# Side-chain substitutions in an antibody Fv against a Dyella NTF2-family protein

The target, a nuclear transport factor 2 family protein from Dyella, presents a site with mixed chemistry. Aromatic and aliphatic side chains on its strands offer nonpolar surface, while a neighbouring glycine-rich helix exposes backbone groups that need polar partners. A binder has to accommodate both. All structures and binding effects here are computed, and none has been measured.

Target sequence: MDAEIALPLLETYAAAWSEPDSVKRLKMLEATWVADGTYYDPHVEVVGHQALADYMQGFQGNVPGGHFVYTTKPDGHHNFFRTHWKLLNEAKATLHVGTSFVQFTEEGRIARVTGFFGEPAAA

Starting Fv: VH: QVQLLESGAELARPGASVKLSCKASGYTDTFSYMQWVRQRPGQGLEWIGAIFPASGDTRYSQKFKGKATLTADTSSSTASMQLSSLASEDSAVYYCARIDNSLDYWGQGTSVTVSS VL: DIQMTQSPSSLSASLGGKVTITCKANQDIYKNLAWYQHKPGKGPRLLIYYASKLHSGISSRFSGSGSGRDYSFSISNLEPEDAATYYCLQNRKWPKTFGGGTKLEIK

Predicted complex (target, then binder):
Amino acid sequence: MDAEIALPLLETYAAAWSEPDSVKRLKMLEATWVADGTYYDPHVEVVGHQALADYMQGFQGNVPGGHFVYTTKPDGHHNFFRTHWKLLNEAKATLHVGTSFVQFTEEGRIARVTGFFGEPAAA
Amino acid sequence: QVQLLESGAELARPGASVKLSCKASGYTDTFSYMQWVRQRPGQGLEWIGAIFPASGDTRYSQKFKGKATLTADTSSSTASMQLSSLASEDSAVYYCARIDNSLDYWGQGTSVTVSS
Amino acid sequence: DIQMTQSPSSLSASLGGKVTITCKANQDIYKNLAWYQHKPGKGPRLLIYYASKLHSGISSRFSGSGSGRDYSFSISNLEPEDAATYYCLQNRKWPKTFGGGTKLEIK
């Protein structure tokens, strides 16, 4: 899968984390994820559009005005992509950084995201 | 399961400072704001402020700017609030909390009594 | 700052009855409103989040509704354990703000 095709999908997915309207947020996930797609981070495993939309709502409650931006051009091979991101507050200060591993289906929909928080430790 | 354990009760004189602590267990990642809330006797809940431990970013209610100072130590999973220039009006129960719509956790509360 | 006006400040009701409490924000909060129960000697307990969703383990006797600026919270079939102070909280914007609270007494 070409990075230029993947990037708009990844940006729509990232934008869903800060979309306050629950109907619009769900539509953004329906447009980018398969129905049984799985989201992982160190705290949760979440399956499906509605469950992920609800988890995103929880994030917005804890981090009002929080949003994600990609800090590197996503790169990948086959249907697997690596992304780096920042979590910014409403004043654009960096709250956290992380890396997400993304798996697409052959049809070009997100099937899995696995998130890692923080910078990797130096060797 | 996440638990928030707050430090013990404080007795202080006017003009002193105290430092309250809140230790998270069962969850050590700092990907959320730790928040502080108080209740004065006979009054409602008041939101004080929040700290994002990974970055040190802080938010304060205007009322508590200069009164409260929030810090966090990610290595010990501990958030702290220093209350300075204590007055009788600062006598209250102080809570730490993770306020998340689906994963909501509160400490048991720390009583602070300021008496002359 | 977003101001939350909670009404009434207190009320008294009978076992088995129903009560309704309201909160009004001074701007749209997009259903980013929670309802808490607070009893002396305990930390606040989340009942309702996102205006209408029951928190895990909370009885369906508690319900919430609303959108925009106007939100309601109800307790049906009142039980003695429902005697408490209830608060709304907006979590749309910093600083987060509580309503003034409603003290519920059960006769």

Binder residues carry the prefix H: (heavy chain) or L: (light chain), and unprefixed residues belong to the target. Numbering is sequential along each chain. Each mutant is made from and compared with the baseline, the best design up to that point.

## 1. H:Ala54 and H:Asp104

With H:alanine 54 to glycine and H:aspartate 104 to alanine, predicted binding improves. H:Ala54 in CDR-H2 rests against His96, a contact that glycine gives up, and position 104 in CDR-H3 has no persistent target contact in either form. The gains lie elsewhere: H:Tyr33 now packs against Asn62, while H:Asn101 meets Gln57 and forms a backbone-to-backbone hydrogen bond with Gly58. The loops may settle more closely on the helix, although neither substitution can be credited alone. Both enter the baseline.

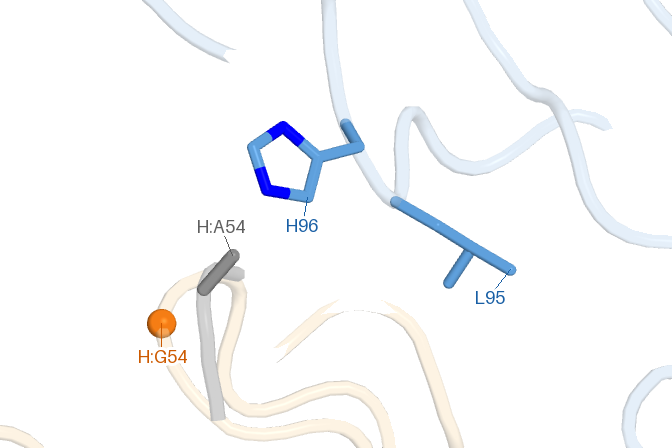
H:alanine 54 to glycine near Leu95 and His96, with the old side chain in gray, the new one in orange and target residues in blue. These views use one predicted model apiece and draw its polar contacts as dashes; some don't hold up in repeat predictions, and the text doesn't count them.

## 2. L:His55

L:histidine 55 to glutamine seems, in the prediction, to hurt binding. Neither residue at this CDR-L2 position engages the target. H:Phe52 loses its contact with His96, but the contacts do not explain how the light-chain change causes this. The baseline stands.

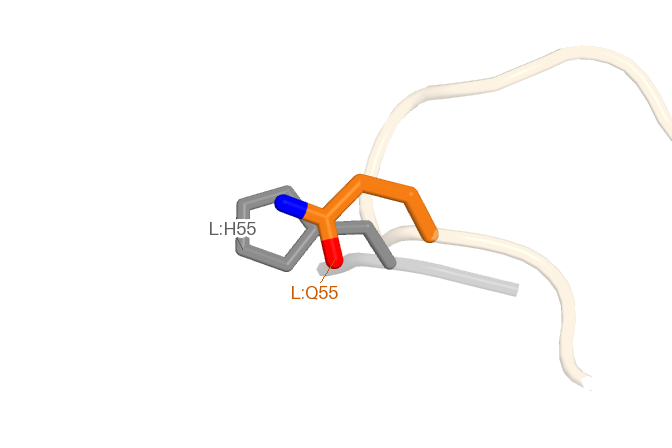
L:histidine 55 to glutamine, with no target residue near enough to draw.

## 3. H:Asp100 and L:Tyr30

Together, H:aspartate 100 to glutamine and L:tyrosine 30 to methionine lower predicted affinity. H:Asp100 in CDR-H3 lies against Gly58 and Asn62, whereas the longer glutamine only grazes Asn62, and H:Asn101 also loses Gly61. In CDR-L1, methionine keeps the tyrosine's contacts with Pro20 and Asp21. The losses suggest a poorer fit of CDR-H3, but the two effects are not separated. Neither substitution is kept.

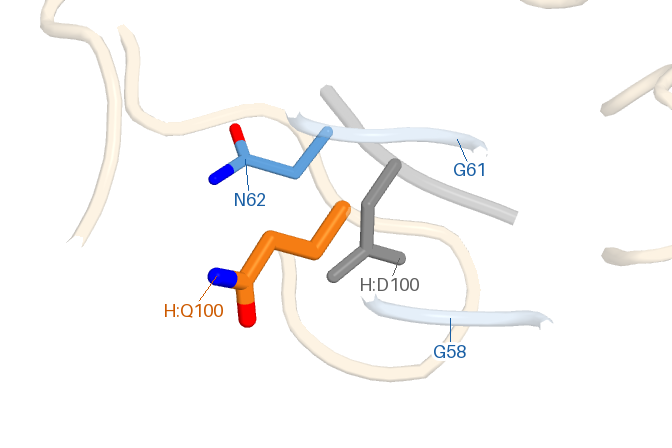
H:aspartate 100 to glutamine beside Gly58, Gly61 and Asn62.

## 4. H:Asn101 and L:Trp94

By the model's reckoning, the mutant combining H:asparagine 101 to phenylalanine and L:tryptophan 94 to tyrosine is a far weaker binder than the baseline. H:Asn101 normally sits against Gln57, Gly58 and Gly61 and hydrogen-bonds to the helix backbone. L:Trp94 in CDR-L3 covers Pro64 and bonds to its backbone. The mutant cannot be placed reliably on the target, so its contacts are unknown. A phenyl ring plausibly suits the close polar fit at 101 poorly, though either change could contribute. The pair is discarded.

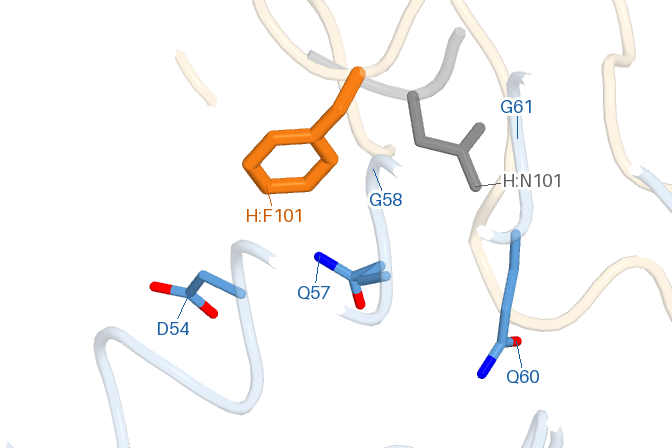
H:asparagine 101 to phenylalanine, with Gln57, Gly58 and Gly61 among the target residues shown.

## 5. L:Asn91

Under L:asparagine 91 to aspartate, modelled binding is impaired. Both side chains touch Gly61 from CDR-L3, but H:Tyr33 and H:Ile99 lose interactions with Asn62, and H:Asp100 leaves Gly58. Aspartate preserves the shape while adding a charge, which may be unwelcome near the helix's backbone carbonyls. Asparagine stays.

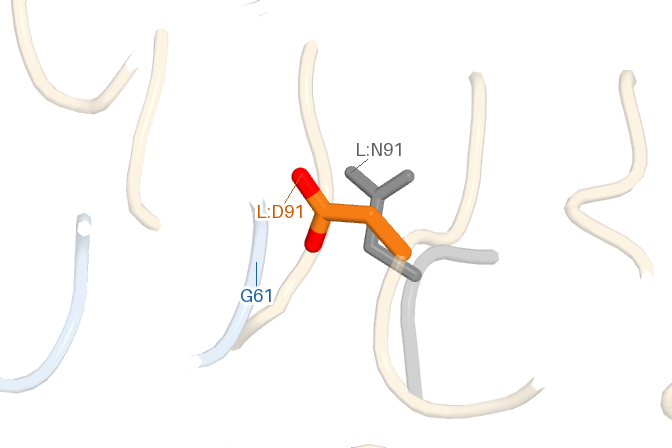
L:asparagine 91 to aspartate next to Gly61.

## 6. H:Asn101

The expected result of H:asparagine 101 to isoleucine is worse binding. Isoleucine retains none of the asparagine's hydrogen bonds and only brushes Asn62. H:Tyr33 loses its backbone bond to Asn62, and CDR-H1 rearranges, with H:Thr30 taking over His43 and H:Asp29 bonding to His96. These new contacts apparently fail to compensate for a hydrocarbon side chain that cannot pair with the helix backbone. The baseline is unchanged.

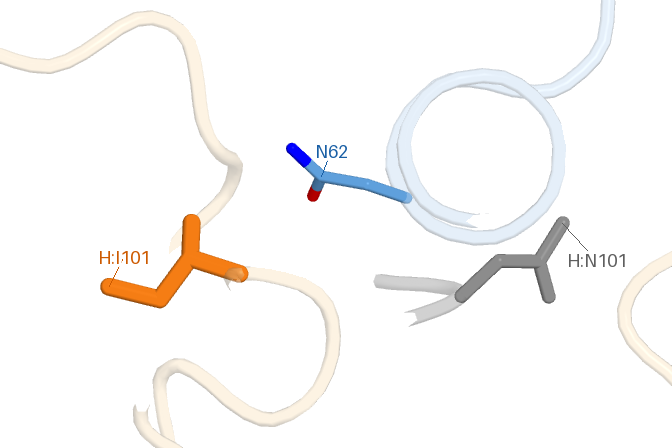
H:asparagine 101 to isoleucine near Asn62, with the old binder superposed on the new pose.

## 7. H:Asp29

With H:aspartate 29 to glutamine, predicted binding holds about steady. H:Asp29 in CDR-H1 touches and hydrogen-bonds to His43, while glutamine makes no lasting contact. H:Asn101 gains a backbone hydrogen bond to Gln57. The aspartate's bond therefore appears dispensable, or is offset by that gain. With no clear advantage, the substitution is not adopted.

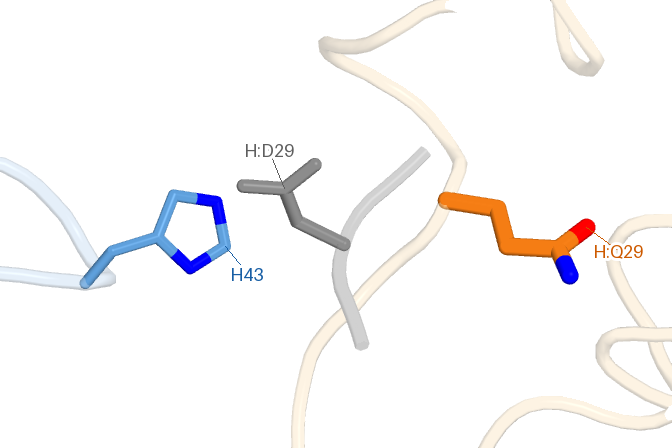
H:aspartate 29 to glutamine beside His43.

## 8. H:Tyr33

H:tyrosine 33 to lysine appears to hurt predicted binding severely. This CDR-H1 tyrosine spans both parts of the site, contacting Asn62, Val63 and Leu95 and forming a backbone hydrogen bond with Asn62. The mutant yields no trustworthy complex. Lysine probably fails because it replaces a broad ring with a flexible chain and brings charge to a largely nonpolar surface. Tyrosine is retained.

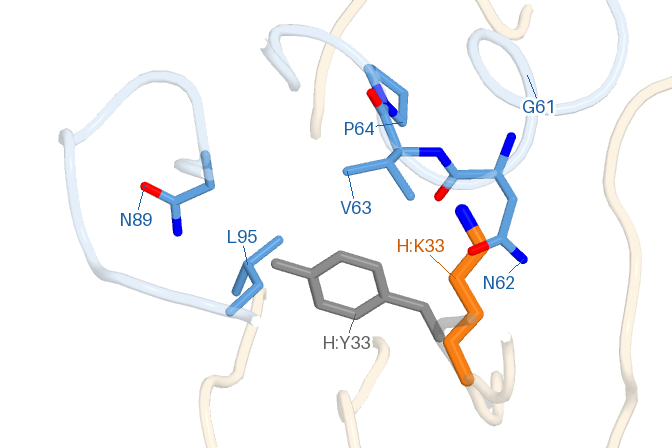
H:tyrosine 33 to lysine, superposed on the earlier design's pose, near Asn62, Val63 and Leu95.

## 9. L:Tyr50

L:tyrosine 50 to phenylalanine leaves computed affinity essentially unchanged. Either ring at this CDR-L2 position lies against Ser22 and Gln57, suggesting that the hydroxyl contributes little. The baseline keeps its tyrosine.

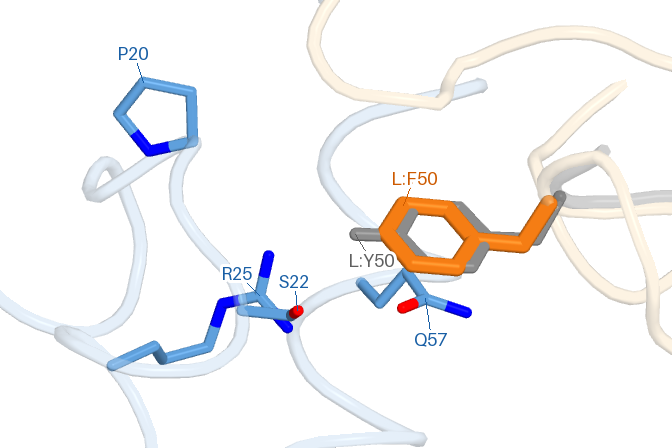
L:tyrosine 50 to phenylalanine with Pro20, Ser22, Arg25 and Gln57.

## 10. H:Asp57

The model rates H:aspartate 57 to histidine as a much weaker binder than the baseline. H:Asp57 in CDR-H2 hydrogen-bonds to Asn89 and touches Leu95. With histidine, no dependable binding arrangement emerges. A compact carboxylate can accept a bond from the Asn89 amide, and the bulkier imidazole may be unable to match that geometry. The substitution is rejected.

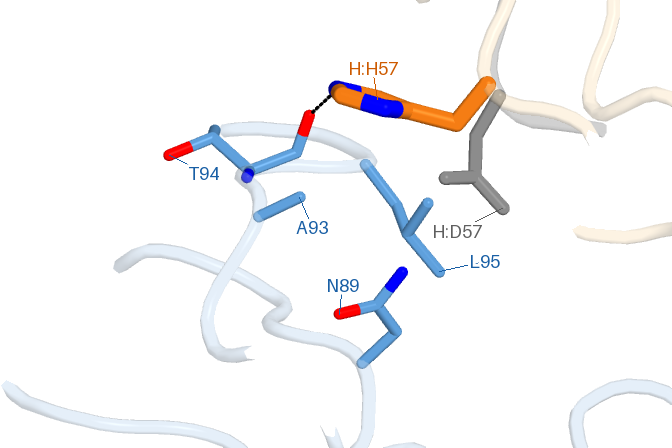
H:aspartate 57 to histidine alongside Asn89, Ala93, Thr94 and Leu95.

## 11. H:Phe52 and L:Trp94

Under H:phenylalanine 52 to histidine plus L:tryptophan 94 to tyrosine, predicted binding is impaired. In CDR-H2, histidine keeps the contact with Leu95 but loses His96. Tyrosine still covers Pro64 but lacks the tryptophan's hydrogen bond to its backbone. H:Phe31 also separates from Phe68 and Trp85, and H:Tyr33 loses its packing against Asn62. Both smaller rings give something up, so the cost cannot be assigned to one, and neither is kept. Because this mutant still adopts a defined pose, H:Phe101 is the likelier source of the large loss in mutant 4.

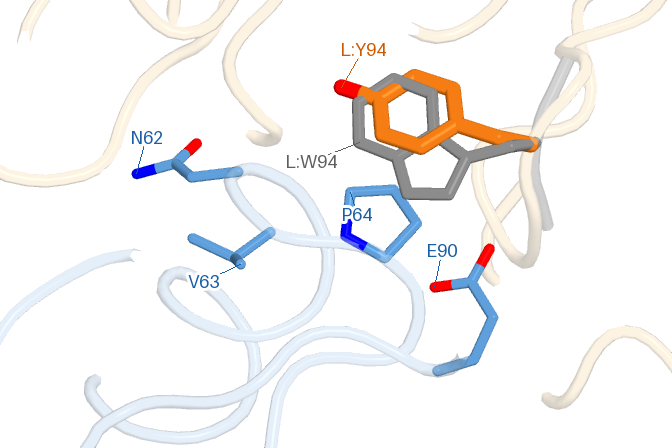
L:tryptophan 94 to tyrosine near Asn62, Val63, Pro64 and Glu90.

## 12. H:Arg59 and H:Asn101

For H:arginine 59 to leucine with H:asparagine 101 to leucine, the prediction is much worse binding. H:Arg59 in CDR-H2 forms a salt bridge with Glu90 in the starting design, but only skims Asn89 and Glu90 in the baseline. H:Asn101 is closely engaged with the helix. The double mutant's position on the target is unresolved. Losing the asparagine seems the more serious change, though this pair cannot establish that. The baseline remains.

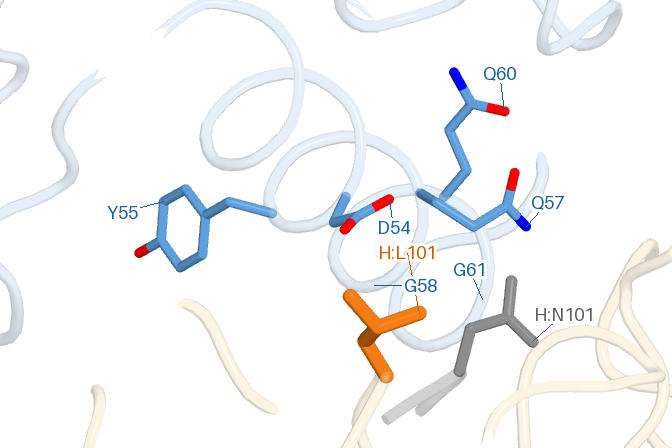
H:asparagine 101 to leucine beside the target stretch from Asp54 to Gly61.

## 13. L:Tyr30

With L:tyrosine 30 to valine, modelled binding weakens. Tyrosine reaches Pro20 and Asp21, whereas the short valine scarcely meets Pro20. L:Asn32 gains a hydrogen bond to Gln57 and L:Lys53 a contact with Asp54, but the heavy chain loses bonds to His43 and Gly58. A long side chain here may help steady the Fv's orientation. Valine is not carried forward.

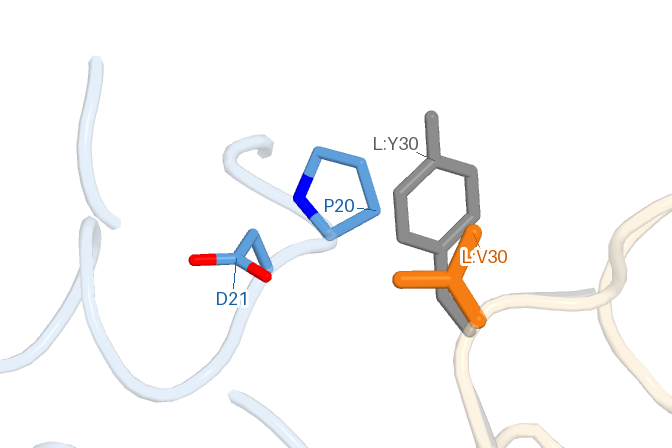
L:tyrosine 30 to valine opposite Pro20 and Asp21.

## 14. H:Asn101

On its own, H:asparagine 101 to leucine appears to damage predicted binding greatly. Leucine contacts Tyr55 in place of Gln57, Gly58 and Gly61, and the hydrogen bonds to the helix disappear. H:Tyr33 detaches from Asn62 and H:Asp100 from Gly58. This substitution is enough to account for the large loss in mutant 12, leaving the role of H:Arg59 open. Leucine is close to asparagine in size, so together with the isoleucine and phenylalanine results this points to a need for the polar amide. Asparagine remains in place.

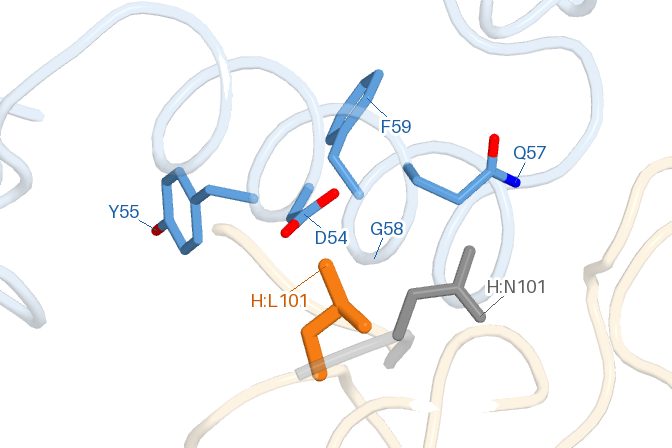
H:asparagine 101 to leucine near Tyr55, Gln57 and Gly58, with the old binder superposed on the new pose.

## 15. H:Asp29

H:aspartate 29 to phenylalanine raises predicted affinity. Phenylalanine gives up the His43 interactions and has no stable target contact of its own. Instead, the adjacent H:Thr28 forms a backbone hydrogen bond to His43 and settles against His43 and Phe117, while L:Arg92 loses Pro20. Glutamine also released His43 but did not recruit H:Thr28, so the benefit probably comes from a CDR-H1 shape that phenylalanine favors. This mutant becomes the baseline.

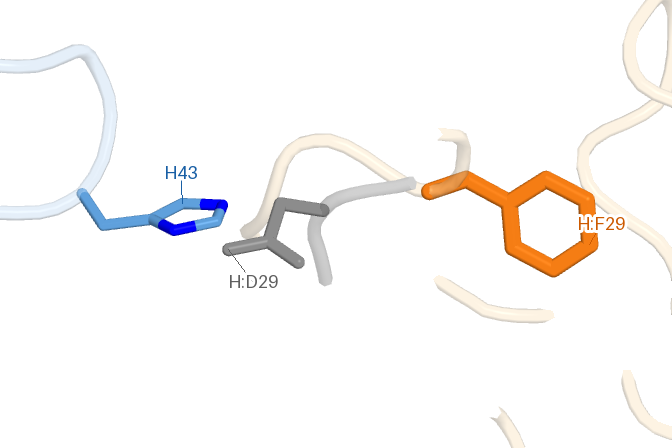
H:aspartate 29 to phenylalanine beside His43.

## 16. H:Tyr27

In the model, H:tyrosine 27 to serine gives a weaker binder than the baseline. Both residues make only glancing contact with His43. However, H:Thr28 loses its bond to His43 and its contact with Phe117, and H:Thr30 loses a hydrogen bond to His96. New contacts from L:Tyr30 to Asp21 and L:Arg92 to Pro20 do not make up the difference. The tyrosine ring likely supports the conformation of CDR-H1, and it is kept.

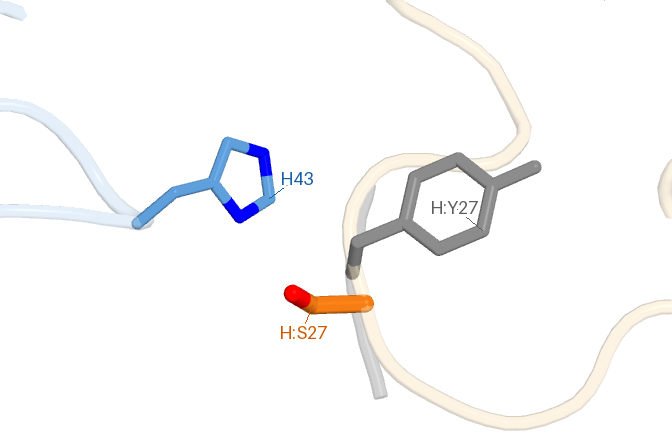
H:tyrosine 27 to serine close to His43.

## 17. H:Phe52

Under H:phenylalanine 52 to aspartate, predicted binding is strongly impaired. In this baseline the phenyl ring rests on Leu87, Leu95 and His96, and without it the model finds no credible placement for the Fv. Burying a carboxylate against leucines would be costly, and the milder loss in the histidine-containing mutant 11 is consistent with a preference for a nonpolar ring. The baseline is retained.

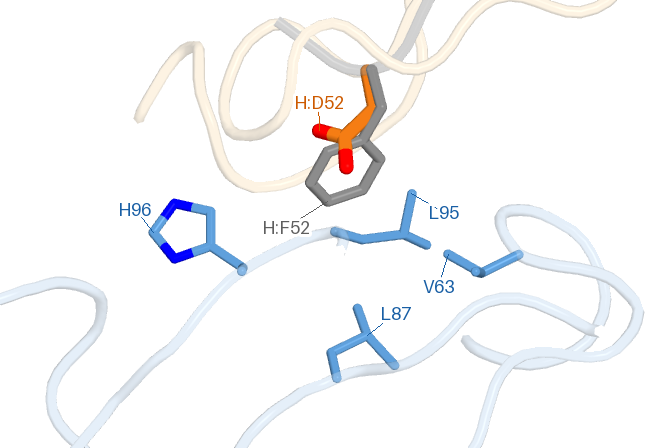
H:phenylalanine 52 to aspartate, superposed on the earlier design's pose, with Val63, Leu87, Leu95 and His96.

## The resulting design

The best design is mutant 15, which carries H:aspartate 29 to phenylalanine, H:alanine 54 to glycine and H:aspartate 104 to alanine. It is predicted to bind far better than the starting Fv, and its interface is modelled with confidence. None of the three new residues contacts the target persistently, so their benefit appears indirect.

Final sequence: VH: QVQLLESGAELARPGASVKLSCKASGYTFTFSYMQWVRQRPGQGLEWIGAIFPGSGDTRYSQKFKGKATLTADTSSSTASMQLSSLASEDSAVYYCARIDNSLAYWGQGTSVTVSS VL: DIQMTQSPSSLSASLGGKVTITCKANQDIYKNLAWYQHKPGKGPRLLIYYASKLHSGISSRFSGSGSGRDYSFSISNLEPEDAATYYCLQNRKWPKTFGGGTKLEIK

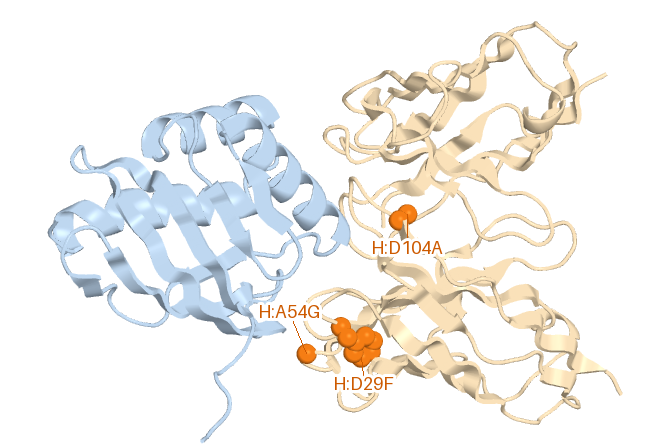
The final complex, with the target in pale blue, the binder in pale orange and side chains that differ from the start as orange spheres.

## What the predictions favor at this site

On the strands, the predictions favor aromatic side chains. H:Phe52 covers Leu87, Leu95 and His96, and H:Tyr33 links Leu95 to Asn62 and Val63. H:Phe31 contacts Phe68, Trp85, Leu87, His96 and Phe117, although it is never varied. Beside this cluster, H:Asp57 supplies a compact hydrogen-bond partner for Asn89.

Along the helix, they favor small polar residues, above all H:Asn101 against Gln57, Gly58 and Gly61, with a neutral amide at L:91. H:Asp100 and L:Trp94 also make close contacts, but are changed only in double mutants. At the margins, tyrosine does better than a small residue at H:27 and L:30, and either ring tested serves at L:50. Phenylalanine at H:29 is favored, apparently because it lets H:Thr28 reach His43 and Phe117.

The changes to avoid, by these predictions, are hydrophobic residues at H:101, charged residues in place of the rings at H:33 and H:52, histidine at H:57 and aspartate at L:91. Positions without direct contact also need care, since glutamine at L:55 weakens modelled binding without touching the target.